# Side-chain chemistry in a minibinder for an integron gene cassette protein

The site on this bacterial integron gene cassette protein posed a problem of mixed chemistry. Tryptophans and aliphatic side chains lay among charged groups and exposed backbone, spread over helices, strands and loops. A binder covering such a surface has to shield the nonpolar groups from water while giving the polar ones new partners.

Target sequence: MEQYISVYTRQQAIEDGFLVAINSLSSKLDGLAKEHYKHPICFTSALWTVVDKAVKNEKWLNDLEGVIHDILWMSRAYKTHLSPSAVHFTVIITGAGRKRNHILELHVHGGDQGEPVITIGYPEDF

Starting minibinder, 82 residues: NVPYVYETELWFFARKLGYSDDVADMYLIFYRGMYRASQQGDLTLERIRKIFGFEDPEEFARLFSQFLIDFVAFLEEMARRQ

Backbone model:
């Protein structure tokens, strides 16, 4: 009996652009992320697109570190548990379109070596 | 120096004071401009004025002064939560 098993890893998802590794973007962002969580953090591409759009819209004066810092805070301070390993929370993101209210989820799950990792994104990304 | 704050908290604080969504958005712009000016020495208040269409500098100064009053109250509220 022949079976072909294909493994699609978290690292491959980062390389393909489906996930953005926050800790890897800069030493400043790695430090900021570690102020909130010990585990490495990815944003889904959908969330990253919103964050990047907000930062690039000069009318709103966002800065990348500020937006990420606020997302991470709200995930800790005002969370509602979906399960023992997942929470949802709300954050205000201005400058990425007409919708300012963003409902996000944070999930803790196993990485490529079974280590705990974090993914933050929209509910439909999970 | 202007402290670094959690912006979603500031937005909801403005709403708790009874301001509209648009005024709460303006408070985020005012904070961001103030923070940037304090960090870089750049004057970004003119850009903020243009974004909200404030043609009158005295009107802008009045609105920004009210923001500063409310911002101090916000910082006191955040400190009480500690």
């Amino acid at each position: 009996m022949e079976q072909y098993i294909s493994v699609y890893t978290r690292q491959q998802a980062i390389e393909d652009g489906f996930l953005v590794a926050i800790n890897s973007l800069s030493s400043k962002l790695d430090g900021l992320a570690k102020e909130h969580y010990k585990h490495p953090i990815c944003f889904t591409s959908a969330l990253w697109t919103v964050v990047d759009k907000a930062v690039k819209n000069e009318k709103w004066l966002n800065d990348l570190e500020g937006v990420i810092h606020d997302i991470l805070w709200m995930s800790r301070a005002y969370k509602t548990h979906l399960s023992p390993s997942a929470v949802h929370f709300t954050v205000i993101i201005t400058g990425a379109g007409r919708k300012r209210n963003h409902i996000l989820e944070l999930h803790v799950h196993g990485g490529d070596q079974g280590e705990p990792v974090i993914t933050i994104g929209y509910p439909e990304d999970f | 120096n202007v402290p670094y704050v959690y912006e979603t908290e500031l937005w909801f604080f403005a709403r708790k004071l009874g301001y509209s969504d648009d005024v709460a958005d303006m408070y985020l712009i005012f904070y961001r401009g103030m923070y940037r000016a304090s960090q870089q020495g750049d004057l970004t208040l003119e850009r903020i004025r243009k974004i909200f269409g404030f043609e009158d500098p005295e009107e802008f100064a009045r609105l920004f002064s009210q923001f500063l009053i409310d911002f101090v109250a916000f910082l006191e509220e955040m400190a009480r939560r500690q």

In the starting design, the binder's opening loop and first helix lay against the target helix bearing Asp70 and Trp73, and reached the strand at Ile92. Its second and third helices faced the target's Lys59 to Asn62, with the second also reaching Arg100.

Each trial altered the incumbent, the best design up to that point, and was judged against it. All structures and binding changes described here were predicted by computation, and none was observed in an experiment.

## The opening loop and helix 2

Trial 1 combined Y4R with D21Y, and the predicted effect was strongly positive. In the binder's opening loop, Tyr4 had hydrogen-bonded to the backbone of the target's Glu65 and Gly66. Arg4 still lay against Gly66 and His69, but formed salt bridges with Asp63 and Glu65, a natural match for that acidic patch. In binder helix 2, Tyr21 stayed against the target's Arg100 without the salt bridge that Asp21 had made. The new charge pairs were a plausible source of the gain, although neither substitution was tested alone. Both were carried forward.

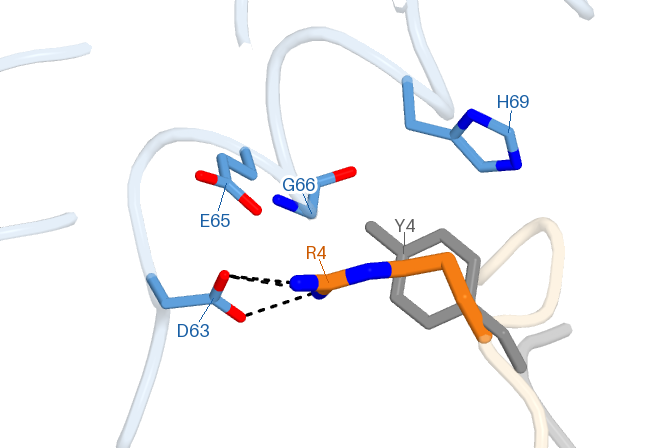
Y4R beside the target's Asp63, Glu65, Gly66 and His69, with the old side chain gray, the new one orange and target residues blue. Dashes in these pictures mark polar contacts in a single prediction; a bond that most other predictions lack is treated as absent in the text.

## Along helices 1 and 2

Trial 2, E9Y, came out far behind in the prediction. Glu9, in binder helix 1, had rested against the target's Trp73 and Tyr78 and hydrogen-bonded to both. A carboxylate can accept bonds from an indole NH and a phenolic hydroxyl at once, which the bulkier, neutral tyrosine probably could not reproduce. The variant could not be placed reliably on the target, so its contacts were unknown.

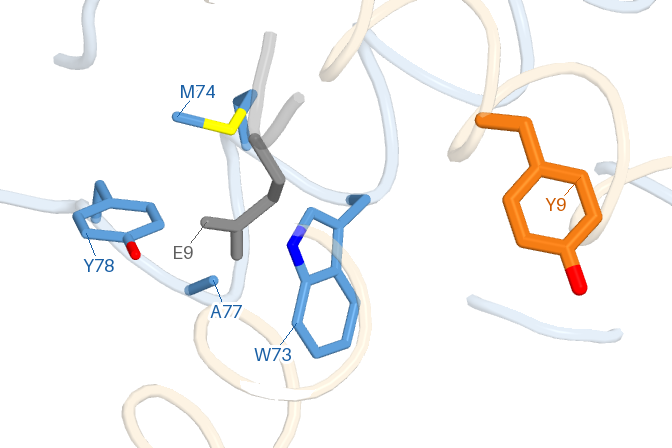
E9Y laid onto the earlier design's pose, near the target's Trp73, Met74, Ala77 and Tyr78.

In trial 3, R32S was predicted to be strongly deleterious. From binder helix 2, Arg32 had stretched along the target's Leu61 and Asn62, hydrogen-bonding to Asn62, Thr94 and the backbone of Trp60. No dependable binding arrangement emerged with serine. Presumably its short side chain could not replace a guanidinium group that linked two separate stretches of the target.

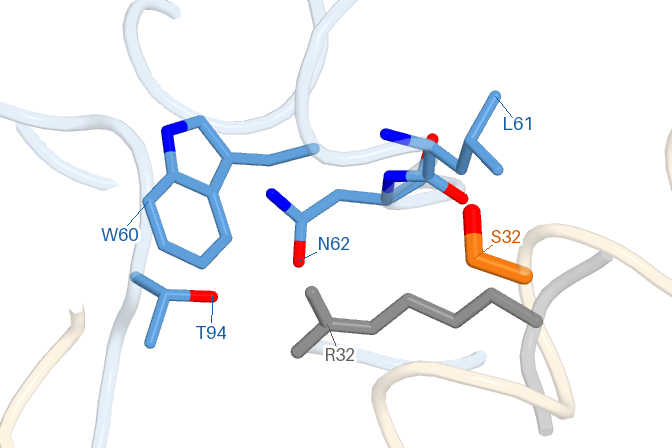
R32S superimposed on the earlier design's pose, with the target's Trp60, Leu61, Asn62 and Thr94.

Trial 4 paired T8H with R32H, for a large negative predicted effect. Thr8, in binder helix 1, had hydrogen-bonded to the target's Asp70 and the backbone of Ile92 while nestling against Met74, Val91 and Ile92. Threonine's hydroxyl and methyl suited that mixed niche. Histidine may have been too bulky there and too short to make the bonds of binder Arg32. The modelled complex was uncertain, however, and the loss could not be divided between the substitutions.

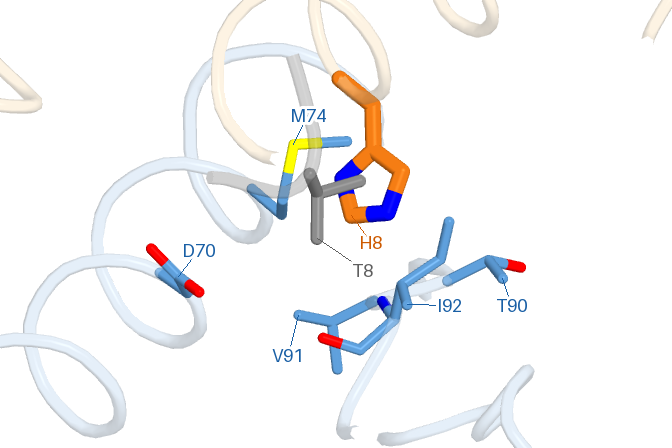
T8H among the target's Asp70, Met74, Thr90, Val91 and Ile92.

Trial 5, M34L, was predicted to be neutral. Although position 34 belonged to binder helix 2, neither methionine nor leucine kept up a contact with the target. Exchanging hydrophobic residues of similar size apparently disturbed little, and the incumbent kept Met34.

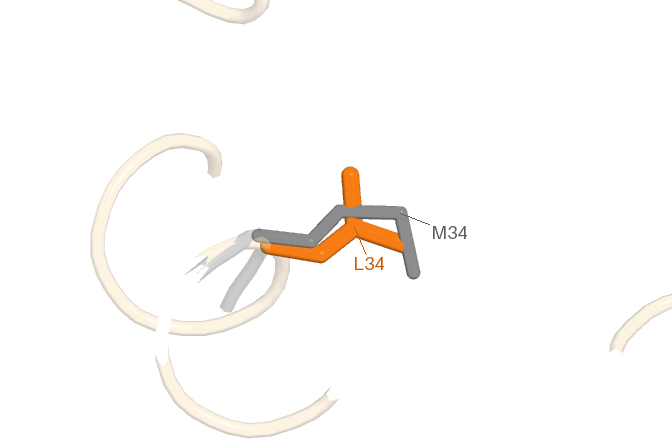
M34L, with no target residue close enough to be drawn.

Trial 6 introduced E9M, which fell far behind the incumbent in the prediction. Methionine offered a flexible chain of roughly glutamate's length, but no carboxylate for the target's Trp73 and Tyr78. As with tyrosine, the binder's placement became unreliable. Together, these two variants suggested that position 9 needed a good hydrogen-bond acceptor, and that nonpolar surface against the rings was insufficient.

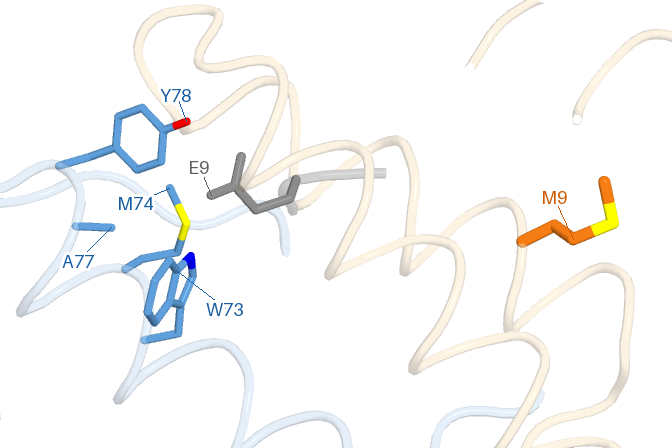
E9M laid onto the earlier design's pose, beside the target's Trp73, Met74, Ala77 and Tyr78.

For I29R, in trial 7, the predicted effect was strongly negative. Ile29, in binder helix 2, had leaned on the target's Trp60, whereas the arginine variant yielded no trustworthy complex. A long, charged side chain may have fitted poorly where a compact one had sat, and the target's nearby Lys59 could have added repulsion. The incumbent still carried only Y4R and D21Y.

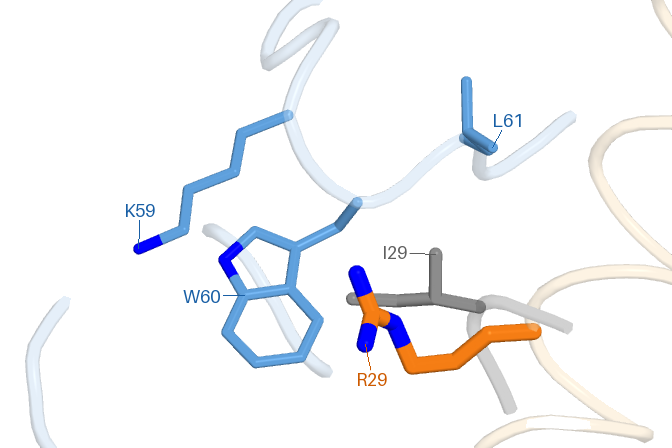
I29R near the target's Lys59, Trp60 and Leu61.

## Around the target's Asp70 and Leu61

Trial 8, Y6S, was predicted to be beneficial. Tyr6, in the binder's opening loop, had lain against the target's His36, His69 and Trp73. Ser6 kept only the Trp73 contact among these, but added a hydrogen bond to the target's Asp70, already a partner of binder Glu7 and Thr8. Elsewhere, binder Ile29 gained a contact with the target's Leu61. A small donor beside the carboxylate seemed to be worth more than a broad aromatic surface, and Y6S joined the incumbent.

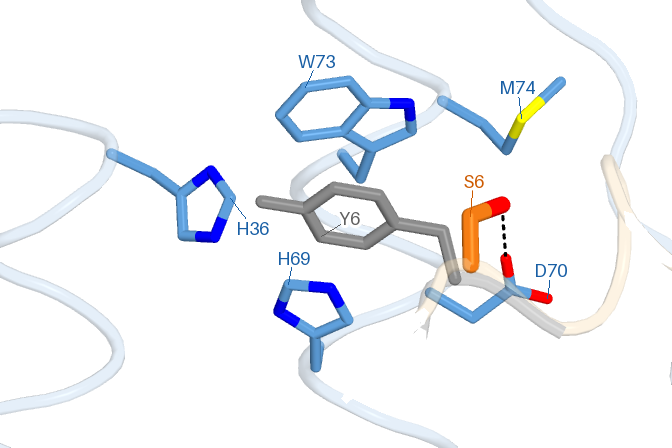
Y6S with the target's His36, His69, Asp70, Trp73 and Met74.

In trial 9, F52V came out ahead in the prediction and was carried forward. Phe52, in binder helix 3, had made no persistent target contact, and Val52 only grazed the target's Leu61. Binder Arg36 gained a hydrogen bond to the backbone of the target's Asn62, while binder Ile29 lost its contact with Leu61. The smaller residue might have let the helices settle differently, but the contacts did not clearly explain the gain.

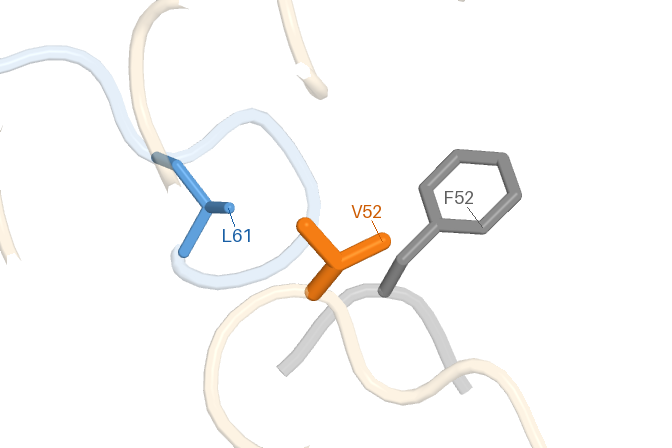
F52V beside the target's Leu61.

Trial 10, R36M, finished about level with the incumbent in the prediction. Arg36, in binder helix 2, had touched the target's Leu61 and hydrogen-bonded to the backbone of Leu61 and Asn62. Methionine preserved the nonpolar contact and lost the bonds. Those bonds apparently added little net benefit, perhaps because water could replace them, which also made them a doubtful explanation for trial 9. Arg36 was retained.

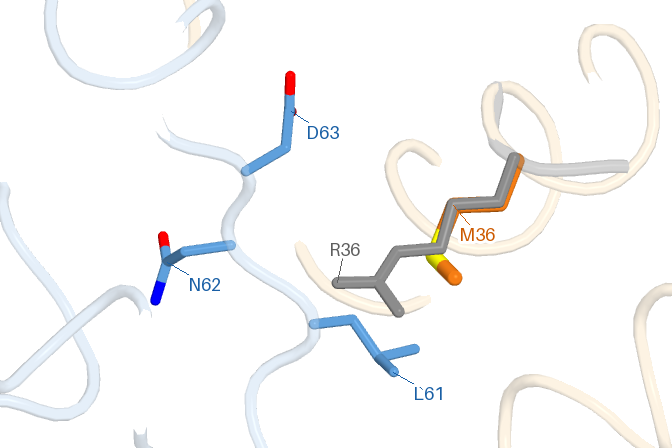
R36M next to the target's Leu61, Asn62 and Asp63.

## Facing the target's Ile92, Arg100 and Trp60

The substitution in trial 11, F12Y, had a neutral predicted effect. Both rings, projecting from binder helix 1, rested on the target's Ile92. The added hydroxyl found no target partner, which probably explained the lack of change, and Phe12 stayed.

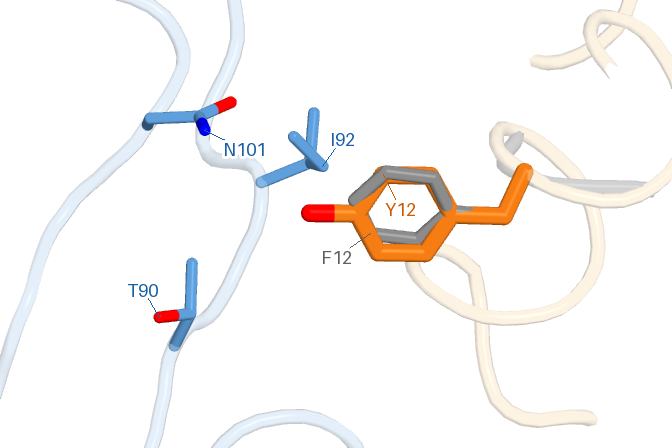
F12Y near the target's Thr90, Ile92 and Asn101.

Trial 12 combined D25N and R32L, both in binder helix 2, and was predicted to be highly deleterious. Asn25 remained against the target's Trp60 but lost aspartate's contact and salt bridge with Arg100. Leu32 touched the target's Leu61 but made none of arginine's hydrogen bonds to Trp60, Asn62 and Thr94. A new salt bridge between binder Arg36 and the target's Glu58 did not compensate. Given R32S, losing Arg32 was a likely cause, although a contribution from D25N could not be excluded.

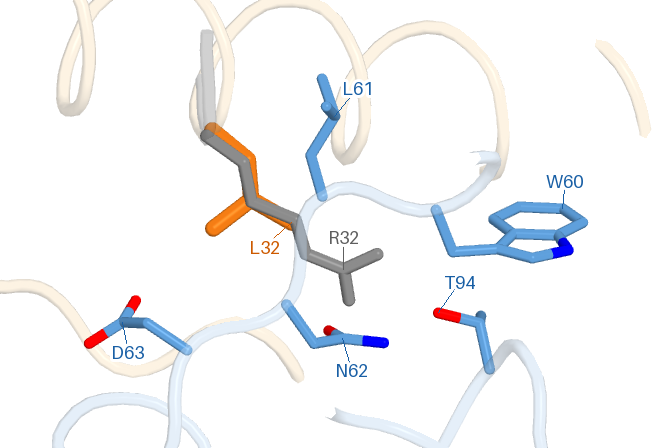
R32L with the target's Trp60, Leu61, Asn62, Asp63 and Thr94.

In trial 13, I29T left the prediction essentially unchanged. Threonine maintained the contact that binder Ile29 had made with the target's Trp60. Both residues branch at the beta carbon, and that shared shape seemed sufficient despite threonine's polarity. The incumbent kept isoleucine.

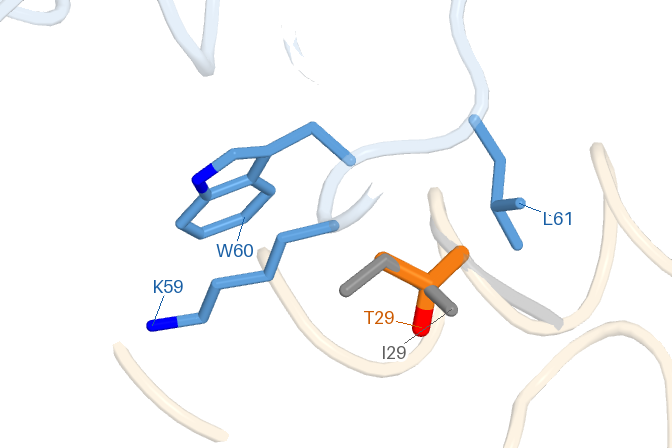
I29T beside the target's Lys59, Trp60 and Leu61.

Trial 14 paired W11Y with D25E, and the combination was predicted to be neutral. In binder helix 1, Tyr11 lay against the target's Ile92 and Arg100, as Trp11 had, and added a hydrogen bond to Arg100. Binder Glu25 kept touching the target's Trp60 but lost Arg100, salt bridge included, despite retaining its charge. Binder Glu9 and Val52 also settled against the target's Met74 and Leu61, respectively. Gains may have offset losses, or each may have mattered little. Neither substitution was adopted.

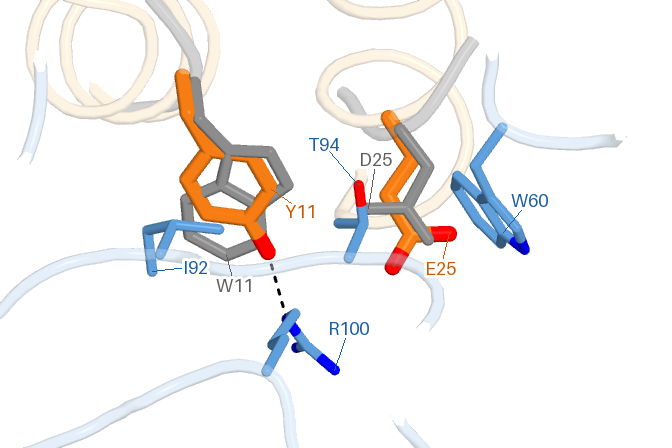
D25E and W11Y among the target's Trp60, Ile92, Thr94 and Arg100.

With I51M, trial 15 came out roughly even in the prediction. Ile51, in binder helix 3, had sat against the target's Leu61. Met51 only brushed it, while the neighboring binder residue Val52 made firmer contact. One nonpolar side chain perhaps stood in for the other, and the incumbent was unchanged.

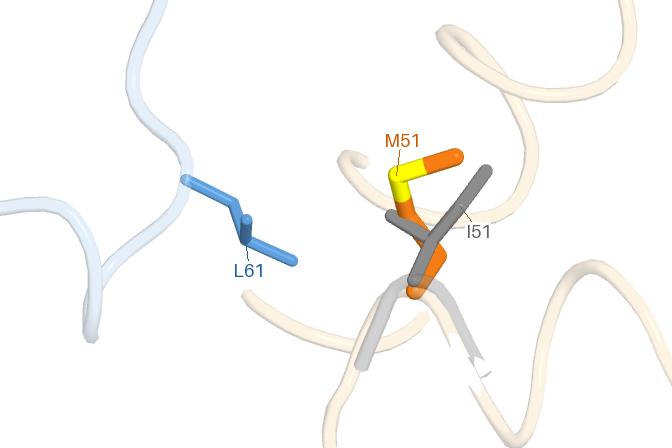
I51M near the target's Leu61.

Trial 16, F12N, was neutral in the prediction. Binder Asn12 lost the ring's contact with the target's Ile92 and found no lasting replacement. Elsewhere, binder Glu9, Met78 and Arg81 gained packing with the target's Met74, Trp73 and Tyr78, respectively. The ring thus appeared dispensable, possibly because these contacts compensated, but the substitution offered no advantage and was not kept.

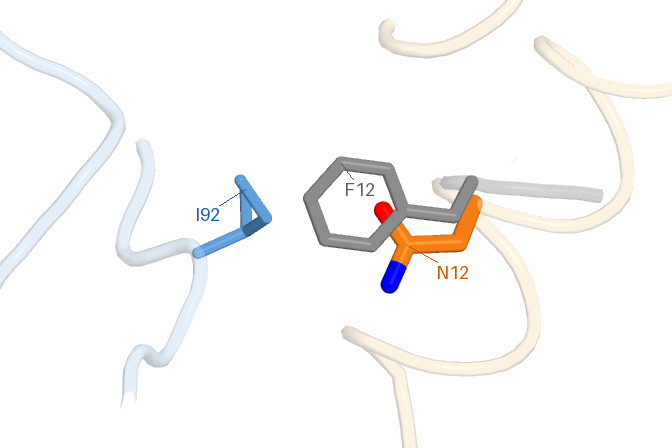
F12N beside the target's Ile92.

In trial 17, the predicted effect of I29S was negative. Binder Ser29 no longer reached the target's Trp60 and only skimmed Leu61, while binder Tyr21 lost contact with the target's Arg100. Since threonine had been tolerated, the likelier problem was serine's missing methyl group rather than its hydroxyl. The penalty was smaller than with arginine, and Ile29 remained.

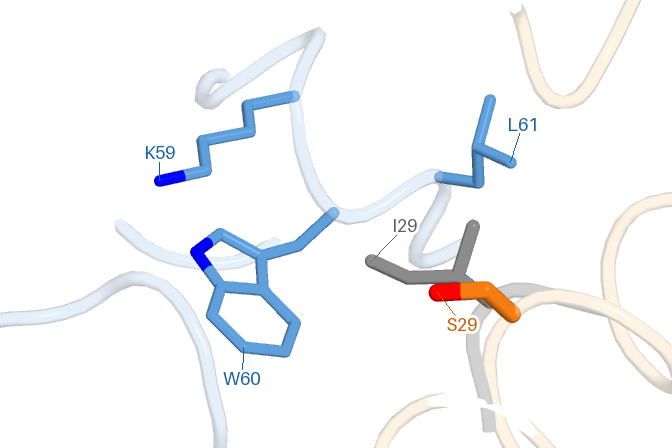
I29S with the target's Lys59, Trp60 and Leu61.

## The whole interface

The best design in the series was the incumbent from trial 9, carrying Y4R, Y6S, D21Y and F52V. It came out far ahead of the starting design in the prediction, and its interface was modelled with confidence.

Its sequence: NVPRVSETELWFFARKLGYSYDVADMYLIFYRGMYRASQQGDLTLERIRKIVGFEDPEEFARLFSQFLIDFVAFLEEMARRQ

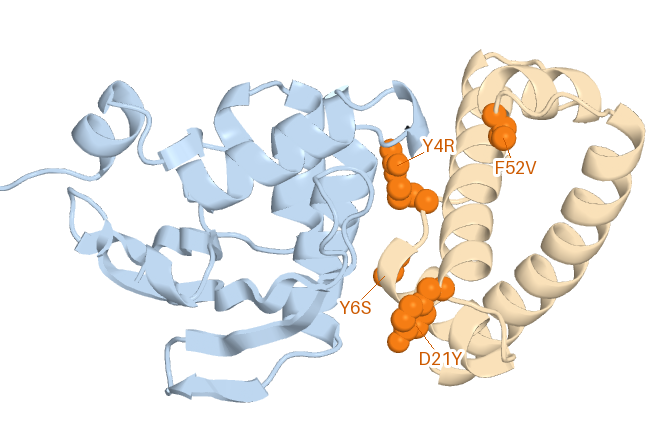
The whole final complex, with the target pale blue, the binder pale orange and the side chains that differ from the start as orange spheres.

Above all, the predictions favored polar side chains that engaged several target groups at once. The clearest were binder Glu9, accepting hydrogen bonds from the target's Trp73 and Tyr78, and binder Arg32, spanning the target's Trp60 backbone, Asn62 and Thr94. A small hydroxyl-bearing residue was preferred at binder position 6, facing the target's Asp70. Binder Thr8 in its mixed niche and Arg4 at the acidic patch fitted this pattern, although each was changed only alongside another position.

For packing, the predictions favored a compact, branched residue, isoleucine or threonine, at binder position 29 against the target's Trp60. They also preferred valine to phenylalanine at binder position 52, for unclear reasons. Positions 12, 34, 36 and 51 tolerated the substitutions tried, as did 11 and 25 when changed conservatively together, so a visible contact was not always a necessary one.

The choices to avoid, on these predictions, were trading the binder's carboxylate at position 9 for an aromatic or nonpolar group, replacing Arg32 with a shorter side chain, and making position 29 either long and positively charged or too small to reach the target's Trp60.